The starting design is an 89-residue helical minibinder that lays its first two helices against a winged helix-turn-helix transcriptional regulator from Franconibacter helveticus. Nothing here has been made or assayed: all structures and effects on binding are computed.

Target: MTISPAPDDKSSMTLSPPNKPVTQINNLIEYLIPYSSLFSIKTGETIQYSNGTEKQCFLLHKGVVTQHRQGDGLVLSTDAAPFVFGLSNQFSLRDTVYLRGEEPCLLSRLSLEKAVEVIAEKALWESQSRLLAFESSRLYDQCARTAKMSSYDIIRDQLLELMNEPQSVRLNITAANYIKSRCFLSRSGIMRILSELRTGGYIKIDRGILLQINHLPLKY

Starting design: DDDEEIEEKIDILELALEIAEEDDDGGLMGRLVLAALKQIADNEKADIKKREELKELIKDKDNEEEIKELAKEIVKSALEDFEEILDDD

Backbone model:
Amino acid sequence: MTISPAPDDKSSMTLSPPNKPVTQINNLIEYLIPYSSLFSIKTGETIQYSNGTEKQCFLLHKGVVTQHRQGDGLVLSTDAAPFVFGLSNQFSLRDTVYLRGEEPCLLSRLSLEKAVEVIAEKALWESQSRLLAFESSRLYDQCARTAKMSSYDIIRDQLLELMNEPQSVRLNITAANYIKSRCFLSRSGIMRILSELRTGGYIKIDRGILLQINHLPLKY
Amino acid sequence: DDDEEIEEKIDILELALEIAEEDDDGGLMGRLVLAALKQIADNEKADIKKREELKELIKDKDNEEEIKELAKEIVKSALEDFEEILDDD
């Protein structure tokens, strides 16, 4: 059975996608800043949405932040400034996610209750609606894509995404850890496929770091 | 503990300065700088007169370039003051 080489596919949009509602995000930030407190985080620092007494809303002014599921740390999204976090938690019964800085970040925090109050008072419903619709559509699209993928499809997609990361990120995380943090596949399953791809000459890995993609077949 | 608080203030001011230099929305950037200064240096060595000037400039979006330049000046001055405190062991 002869298999033709598959074309590389870079159709996935990342960081500041064209349909991100930046104007509406900035509109929210402008009205929320007066009720917020600034803080910074270093690369790798985490932020919890609950401060022990109330839910928090966060405004991202500079930097890149990832949102993670509690428990296993699965990466749910990556967002660069400007962004507003926490408005989708209005009806959540418990903390299900946390944030992590991927570089030095400047943020503001305020109670979610206050943020919602200001949004109502200043009639910022359209801006909130566009932001929440953006987040919902992105999550739904990610779920629909993943549901169609084999284990190899997922790993292939994540290797391509990894090569699009900034070099400072790409050279500081192993391919296995990068993939494990972004999908439900077992570590052993990931390692097996990575080993087979390396042995076959399709990728170049040194001490776990992905250095080069030569060619990724469509099926494996 | 006191050095840790000062380093946090420096981190906030350095990041705010980077925003001011990247020349985004001048009105929003001005509000951010004022929020940082109010939180960090309300009674500190920052120039109170210049802060009041910035508050007035922000009221009119036509002042965008003046807002950016004054905000940068104030942040740079505050940053220098805090860095001197760290060096003065």

On binder helix 1, I12 rests on target L38, F39 and L106, L15 on target K62 and P104 to L106, and I19 on target H61 and K62. Binder E18 and the loop residue E22 form salt bridges with target K62. On helix 2, L28 meets target N26 and E30, R31 pairs with that E30, and L32 covers target L38 and H61. Binder Q39 lies against target S37 and L38, hydrogen bonding to the latter's backbone. Mutations are always in the binder, and each variant is built on the best design so far, the parent.

What does L28N/L32I/A36L/K61P do to the starting design?

Prediction: Affinity is lower. The small, polar N28 gives up target N26 and E30 and only grazes I29. I32 keeps the leucine's partners, L36 gains packing on target L38, and binder position 61 is off the interface. Lost packing at 28 is a plausible cause, though no mutation is isolated.

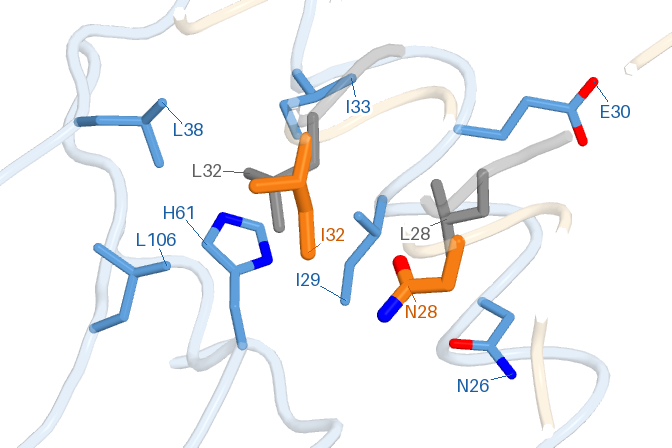
L32I and L28N near target N26, E30, L38 and H61, with old side chains gray, new ones orange and target residues blue. Dashes in these pictures mark polar contacts in a single prediction; some don't hold up in repeat predictions, and the text doesn't count them.

How does D11A/I12R/A16E/K61E compare with the same parent?

Prediction: It strongly destabilizes the complex, leaving no reliable binding mode. R12 brings a charge to where isoleucine sat among target L38, F39 and L106, and E16 puts another beside L106. Burying charges on this nonpolar patch is probably costly.

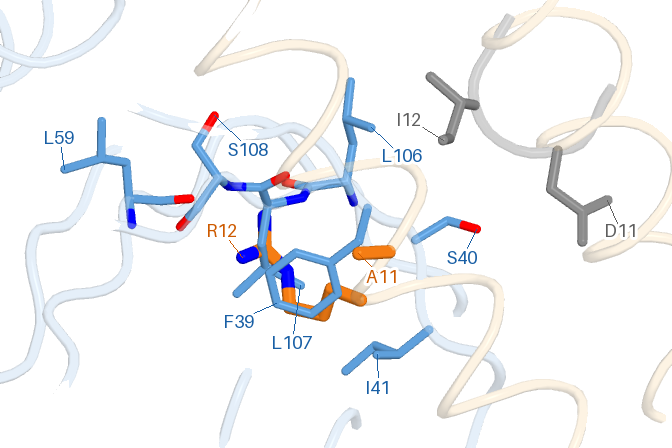
I12R and D11A, overlaid on the parent's pose, near target F39, S40 and L106.

What happens with I12Q/L28M?

Prediction: Affinity is much lower, and the binder cannot be placed with confidence. Methionine keeps position 28 hydrophobic, so suspicion falls more on Q12, whose amide is a poor match for the target's leucines.

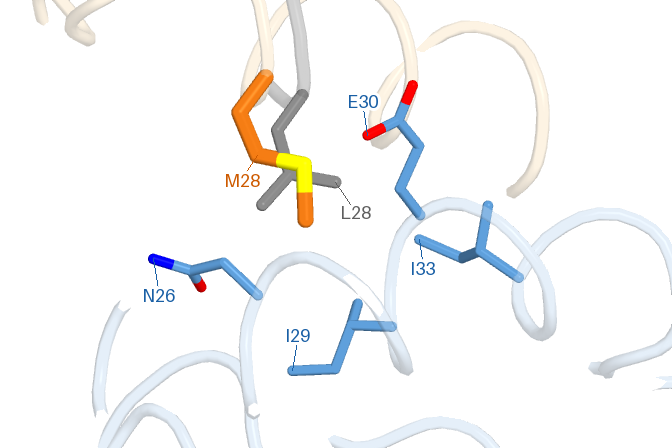
L28M beside target N26, I29, E30 and I33.

What is the effect of A16L/L28I?

Prediction: The pair stabilizes the complex and becomes the parent. L16 packs against target L106, which alanine only brushed, while I28 keeps target N26 and trades E30 for I29. Binder R31 and L32 now reach target I33, although L32 leaves target L38. Fuller nonpolar contact may explain the gain, but the credit cannot be divided.

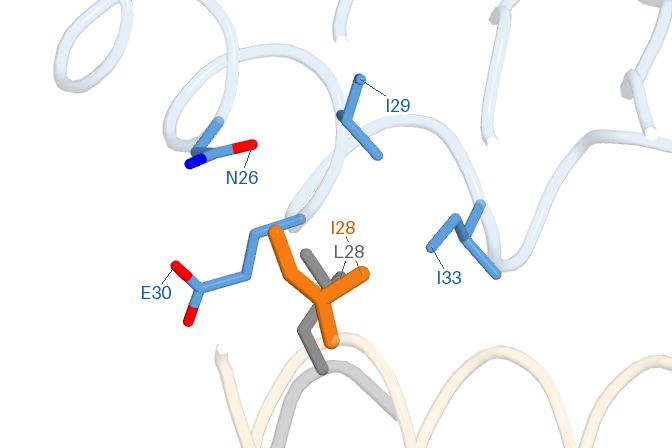
L28I beside target N26, I29, E30 and I33.

On this parent, how does L15Y/E22Q/R31Y/L32F fare?

Prediction: It is expected to hurt badly, and no dependable pose emerges. Q22 and Y31 remove charges that paired with target K62 and E30, while bulky rings replace the leucines at 15 and 32. Lost salt bridges, crowding or both could be responsible.

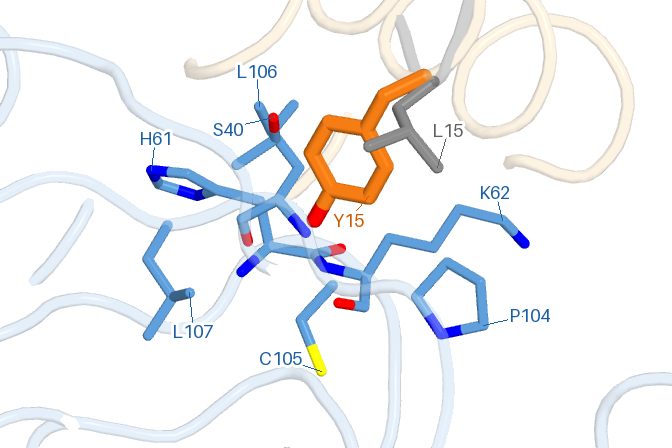
L15Y, overlaid on the parent's pose, near target S40, K62, P104 and L106.

What follows from E18P/L32M?

Prediction: Affinity falls sharply, with the binder's placement uncertain. Proline removes E18's salt bridge to target K62 and, lacking a backbone NH, probably distorts helix 1. That seems more disruptive than methionine replacing the leucine against target I33 and H61.

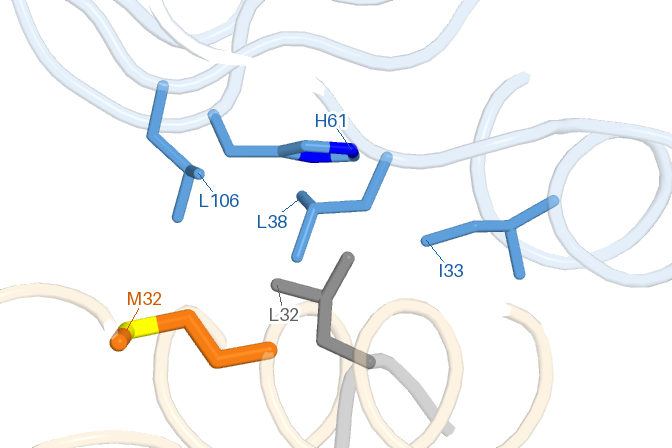
L32M near target I33, L38, H61 and L106.

How does the complex respond to D11T/L15F/R31K/S77G?

Prediction: Affinity is higher, and this variant takes over as parent. Leucine 15 was touching target K62 and L106; the broader phenylalanine also covers S40, P104 and C105. K31 preserves the salt bridge to target E30, T11 only skims target S40, and G77 lies away from the interface. The ring is the likeliest source of the gain, which comes despite binder I12, L16 and I28 easing off target F39, L106 and I29, respectively.

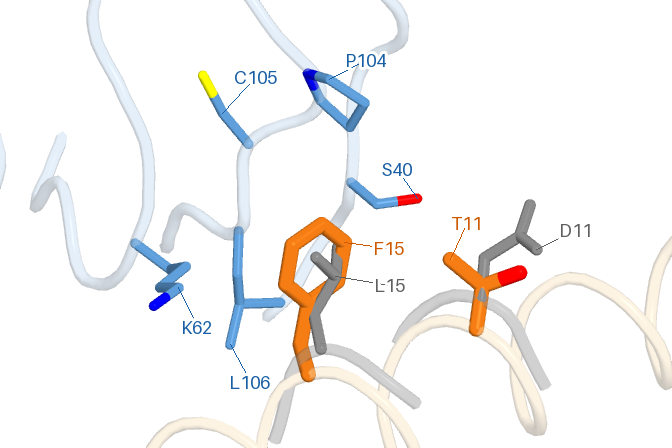
L15F and D11T near target S40, K62, P104, C105 and L106.

Where does T11E/D89Q leave the design?

Prediction: Affinity is essentially unchanged, so the parent stays. E11 packs on target S40 and adds a salt bridge to K42, while Q89 has no lasting contact. An ion pair at the rim may barely repay the cost of displacing water.

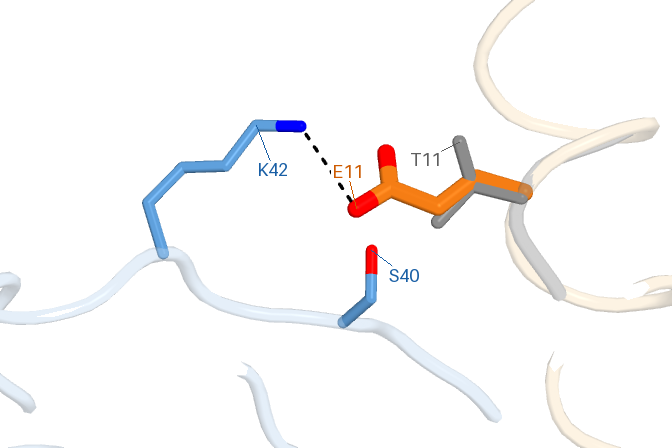
T11E beside target S40 and K42.

What should be expected of I12L/Q39K?

Prediction: The complex is greatly destabilized. L12 only grazes target L38 and L106, where isoleucine packed against them. K39 keeps the hydrogen bond to the target L38 backbone but loses the packing on S37 and L38. Side-chain shape appears to matter here, though either mutation could dominate.

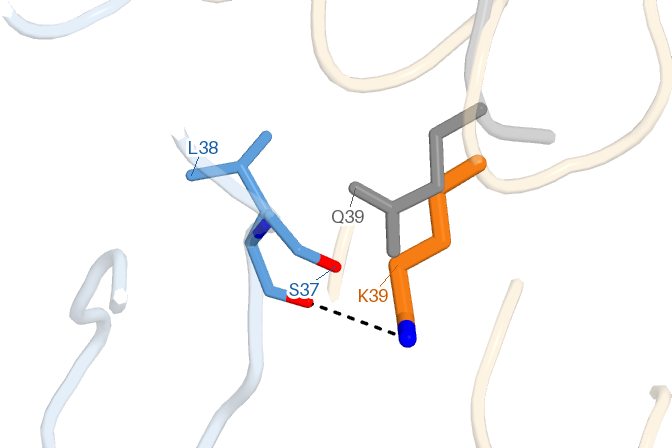
Q39K beside target S37 and L38.

What does F15R/L16G do?

Prediction: Affinity is far lower, with no trustworthy pose. Arginine replaces the ring with a positive charge close to target K62, inviting repulsion. Glycine removes the neighboring side chain and may also loosen helix 1.

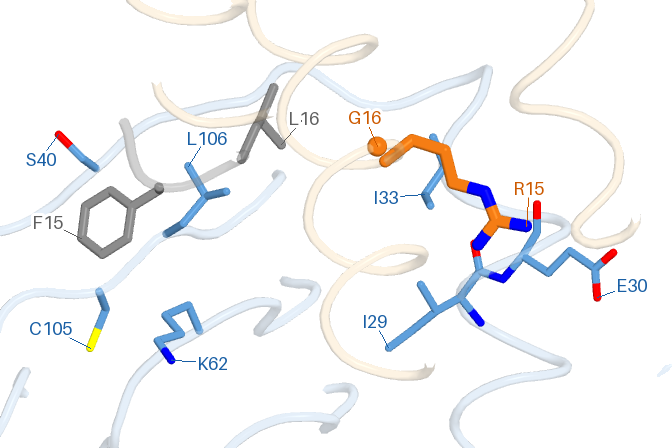
F15R and L16G, overlaid on the parent's pose, near target S40, K62, C105 and L106.

How does E8L/I12G/K31H/Q39E compare with the parent?

Prediction: A heavy loss of affinity is expected, and the binding mode is unresolved. L8 cannot make the glutamate's hydrogen bonds to the side chain and backbone of target S40, and G12 has nothing to pack on target L38 and L106. The mostly neutral H31 is a poor partner for target E30, and E39 lacks the amide that can donate to the target L38 backbone. Any of these could contribute.

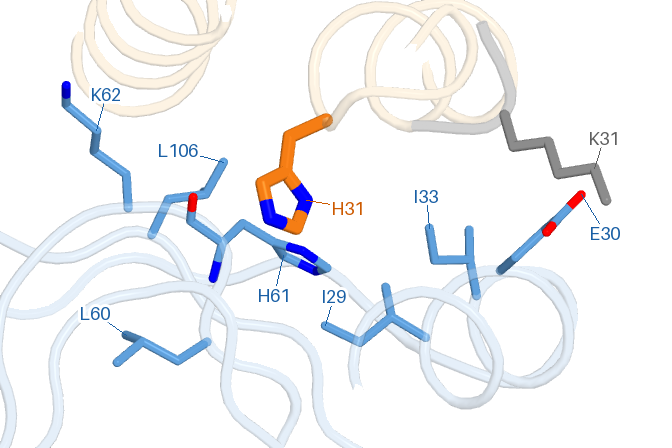
K31H, overlaid on the parent's pose, near target I29, E30 and I33.

What is the outcome of F15L/E18D/K31R/D87E?

Prediction: It is expected to hurt. L15 retreats to target K62 and L106, uncovering S40, P104 and C105, though binder L16 regains target L106. R31 matches lysine's contacts, D18 packs on target K62, and E87 is off the interface. This supports the inference that the ring at 15 is valuable.

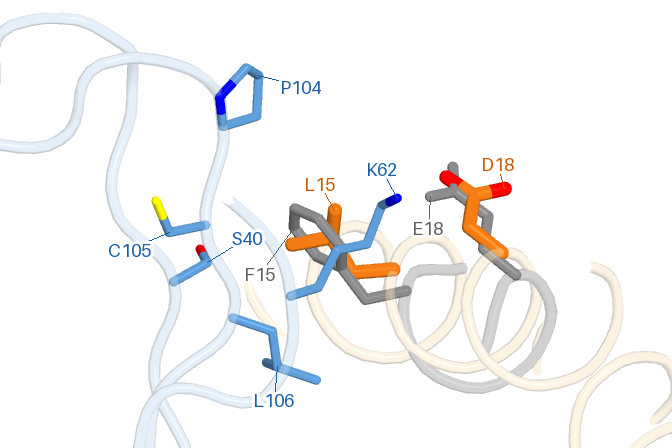
F15L and E18D near target S40, K62, P104, C105 and L106.

What about I12K/L32I?

Prediction: The complex is severely destabilized and has no well-defined pose. I32 kept its packing in an earlier variant, so the likelier problem is lysine's charge against target L38 and L106.

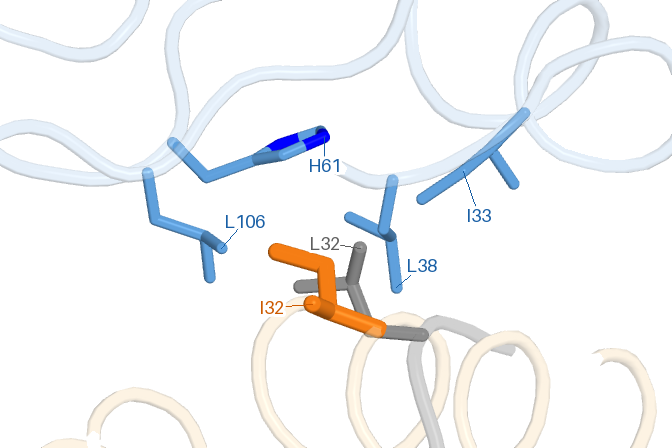
L32I near target I33, L38, H61 and L106.

How does I12F/E22D turn out?

Prediction: Affinity is much lower. Yet F12 touches target L38 and L106 and adds F39, and D22 still pairs with target K62. The contacts do not account for this result; strain from the larger ring or the shorter acid is only a possibility.

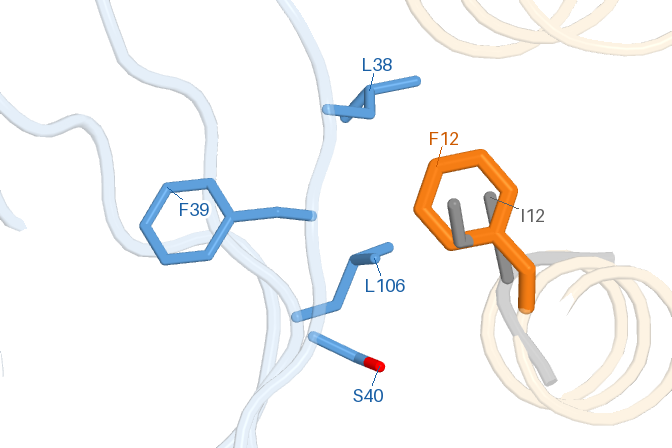
I12F beside target L38, F39, S40 and L106.

What does F15I/E22T change?

Prediction: It destabilizes the complex. Like leucine, I15 reaches only target K62 and L106, and T22 loses the salt bridge to K62. Binder I19 also leaves target H61. Renewed packing of binder I12 on target F39 and L16 on target L106 apparently fails to compensate.

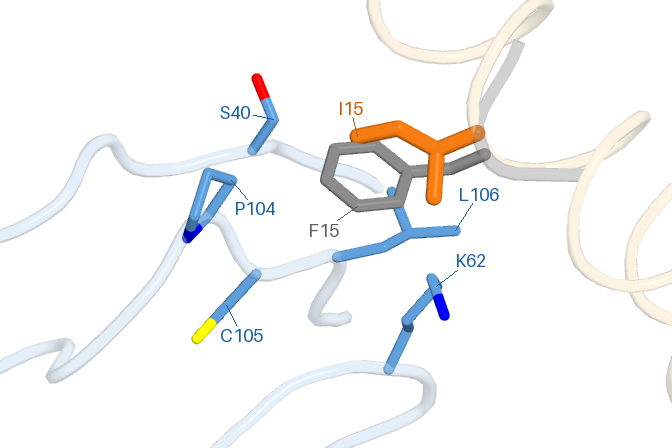
F15I near target S40, K62, P104, C105 and L106.

And how does T11S/F15D/E22Q/Q39E fare?

Prediction: Affinity drops steeply. D15 forms a salt bridge with target K62 but gives up all the ring's packing, and S11 and Q22 lose touch with the target. E39 hydrogen bonds to target S37 in place of the L38 backbone, and binder I12 slips off target L38. The new polar contacts seem a poor exchange.

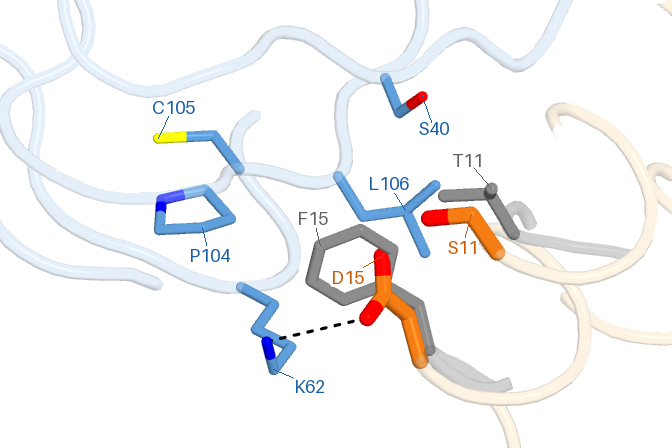
F15D and T11S near target S40, K62, P104, C105 and L106.

The best design overall combines A16L/L28I with D11T/L15F/R31K/S77G. Its predicted affinity is far higher than the starting design's, and its interface is modelled with confidence.

Final design: DDDEEIEEKITILEFLLEIAEEDDDGGIMGKLVLAALKQIADNEKADIKKREELKELIKDKDNEEEIKELAKEIVKGALEDFEEILDDD

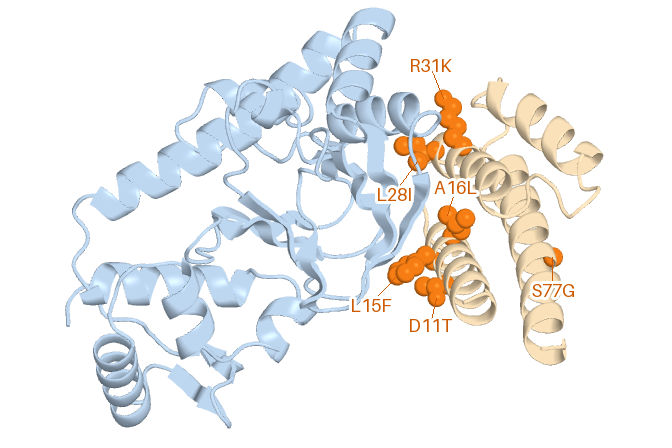
The final complex, with the target pale blue, the binder pale orange and side chains that differ from the start as orange spheres.

The predictions favor a closely fitted hydrophobic center on binder helix 1: isoleucine at 12 against target L38 and L106, phenylalanine at 15 across target S40, K62 and P104 to L106, and isoleucine at 19 on target H61 and K62. Leucine at 16 accompanied a gain, though it ends up at the edge of contact. On helix 2, they favor aliphatic side chains at 28, by target N26 and E30, and at 32, on target I33 and H61.

Around this center, they favor keeping an acid at 22 for target K62, lysine or arginine at 31 for target E30, glutamate at 8 for target S40, and glutamine at 39 for the target L38 backbone. They argue against charges or smaller side chains at 15, proline or glycine within helix 1, and replacing I12: every variant that did so, even with another hydrophobic residue, has far lower predicted affinity. Since mutations always came in groups, these preferences remain inferences.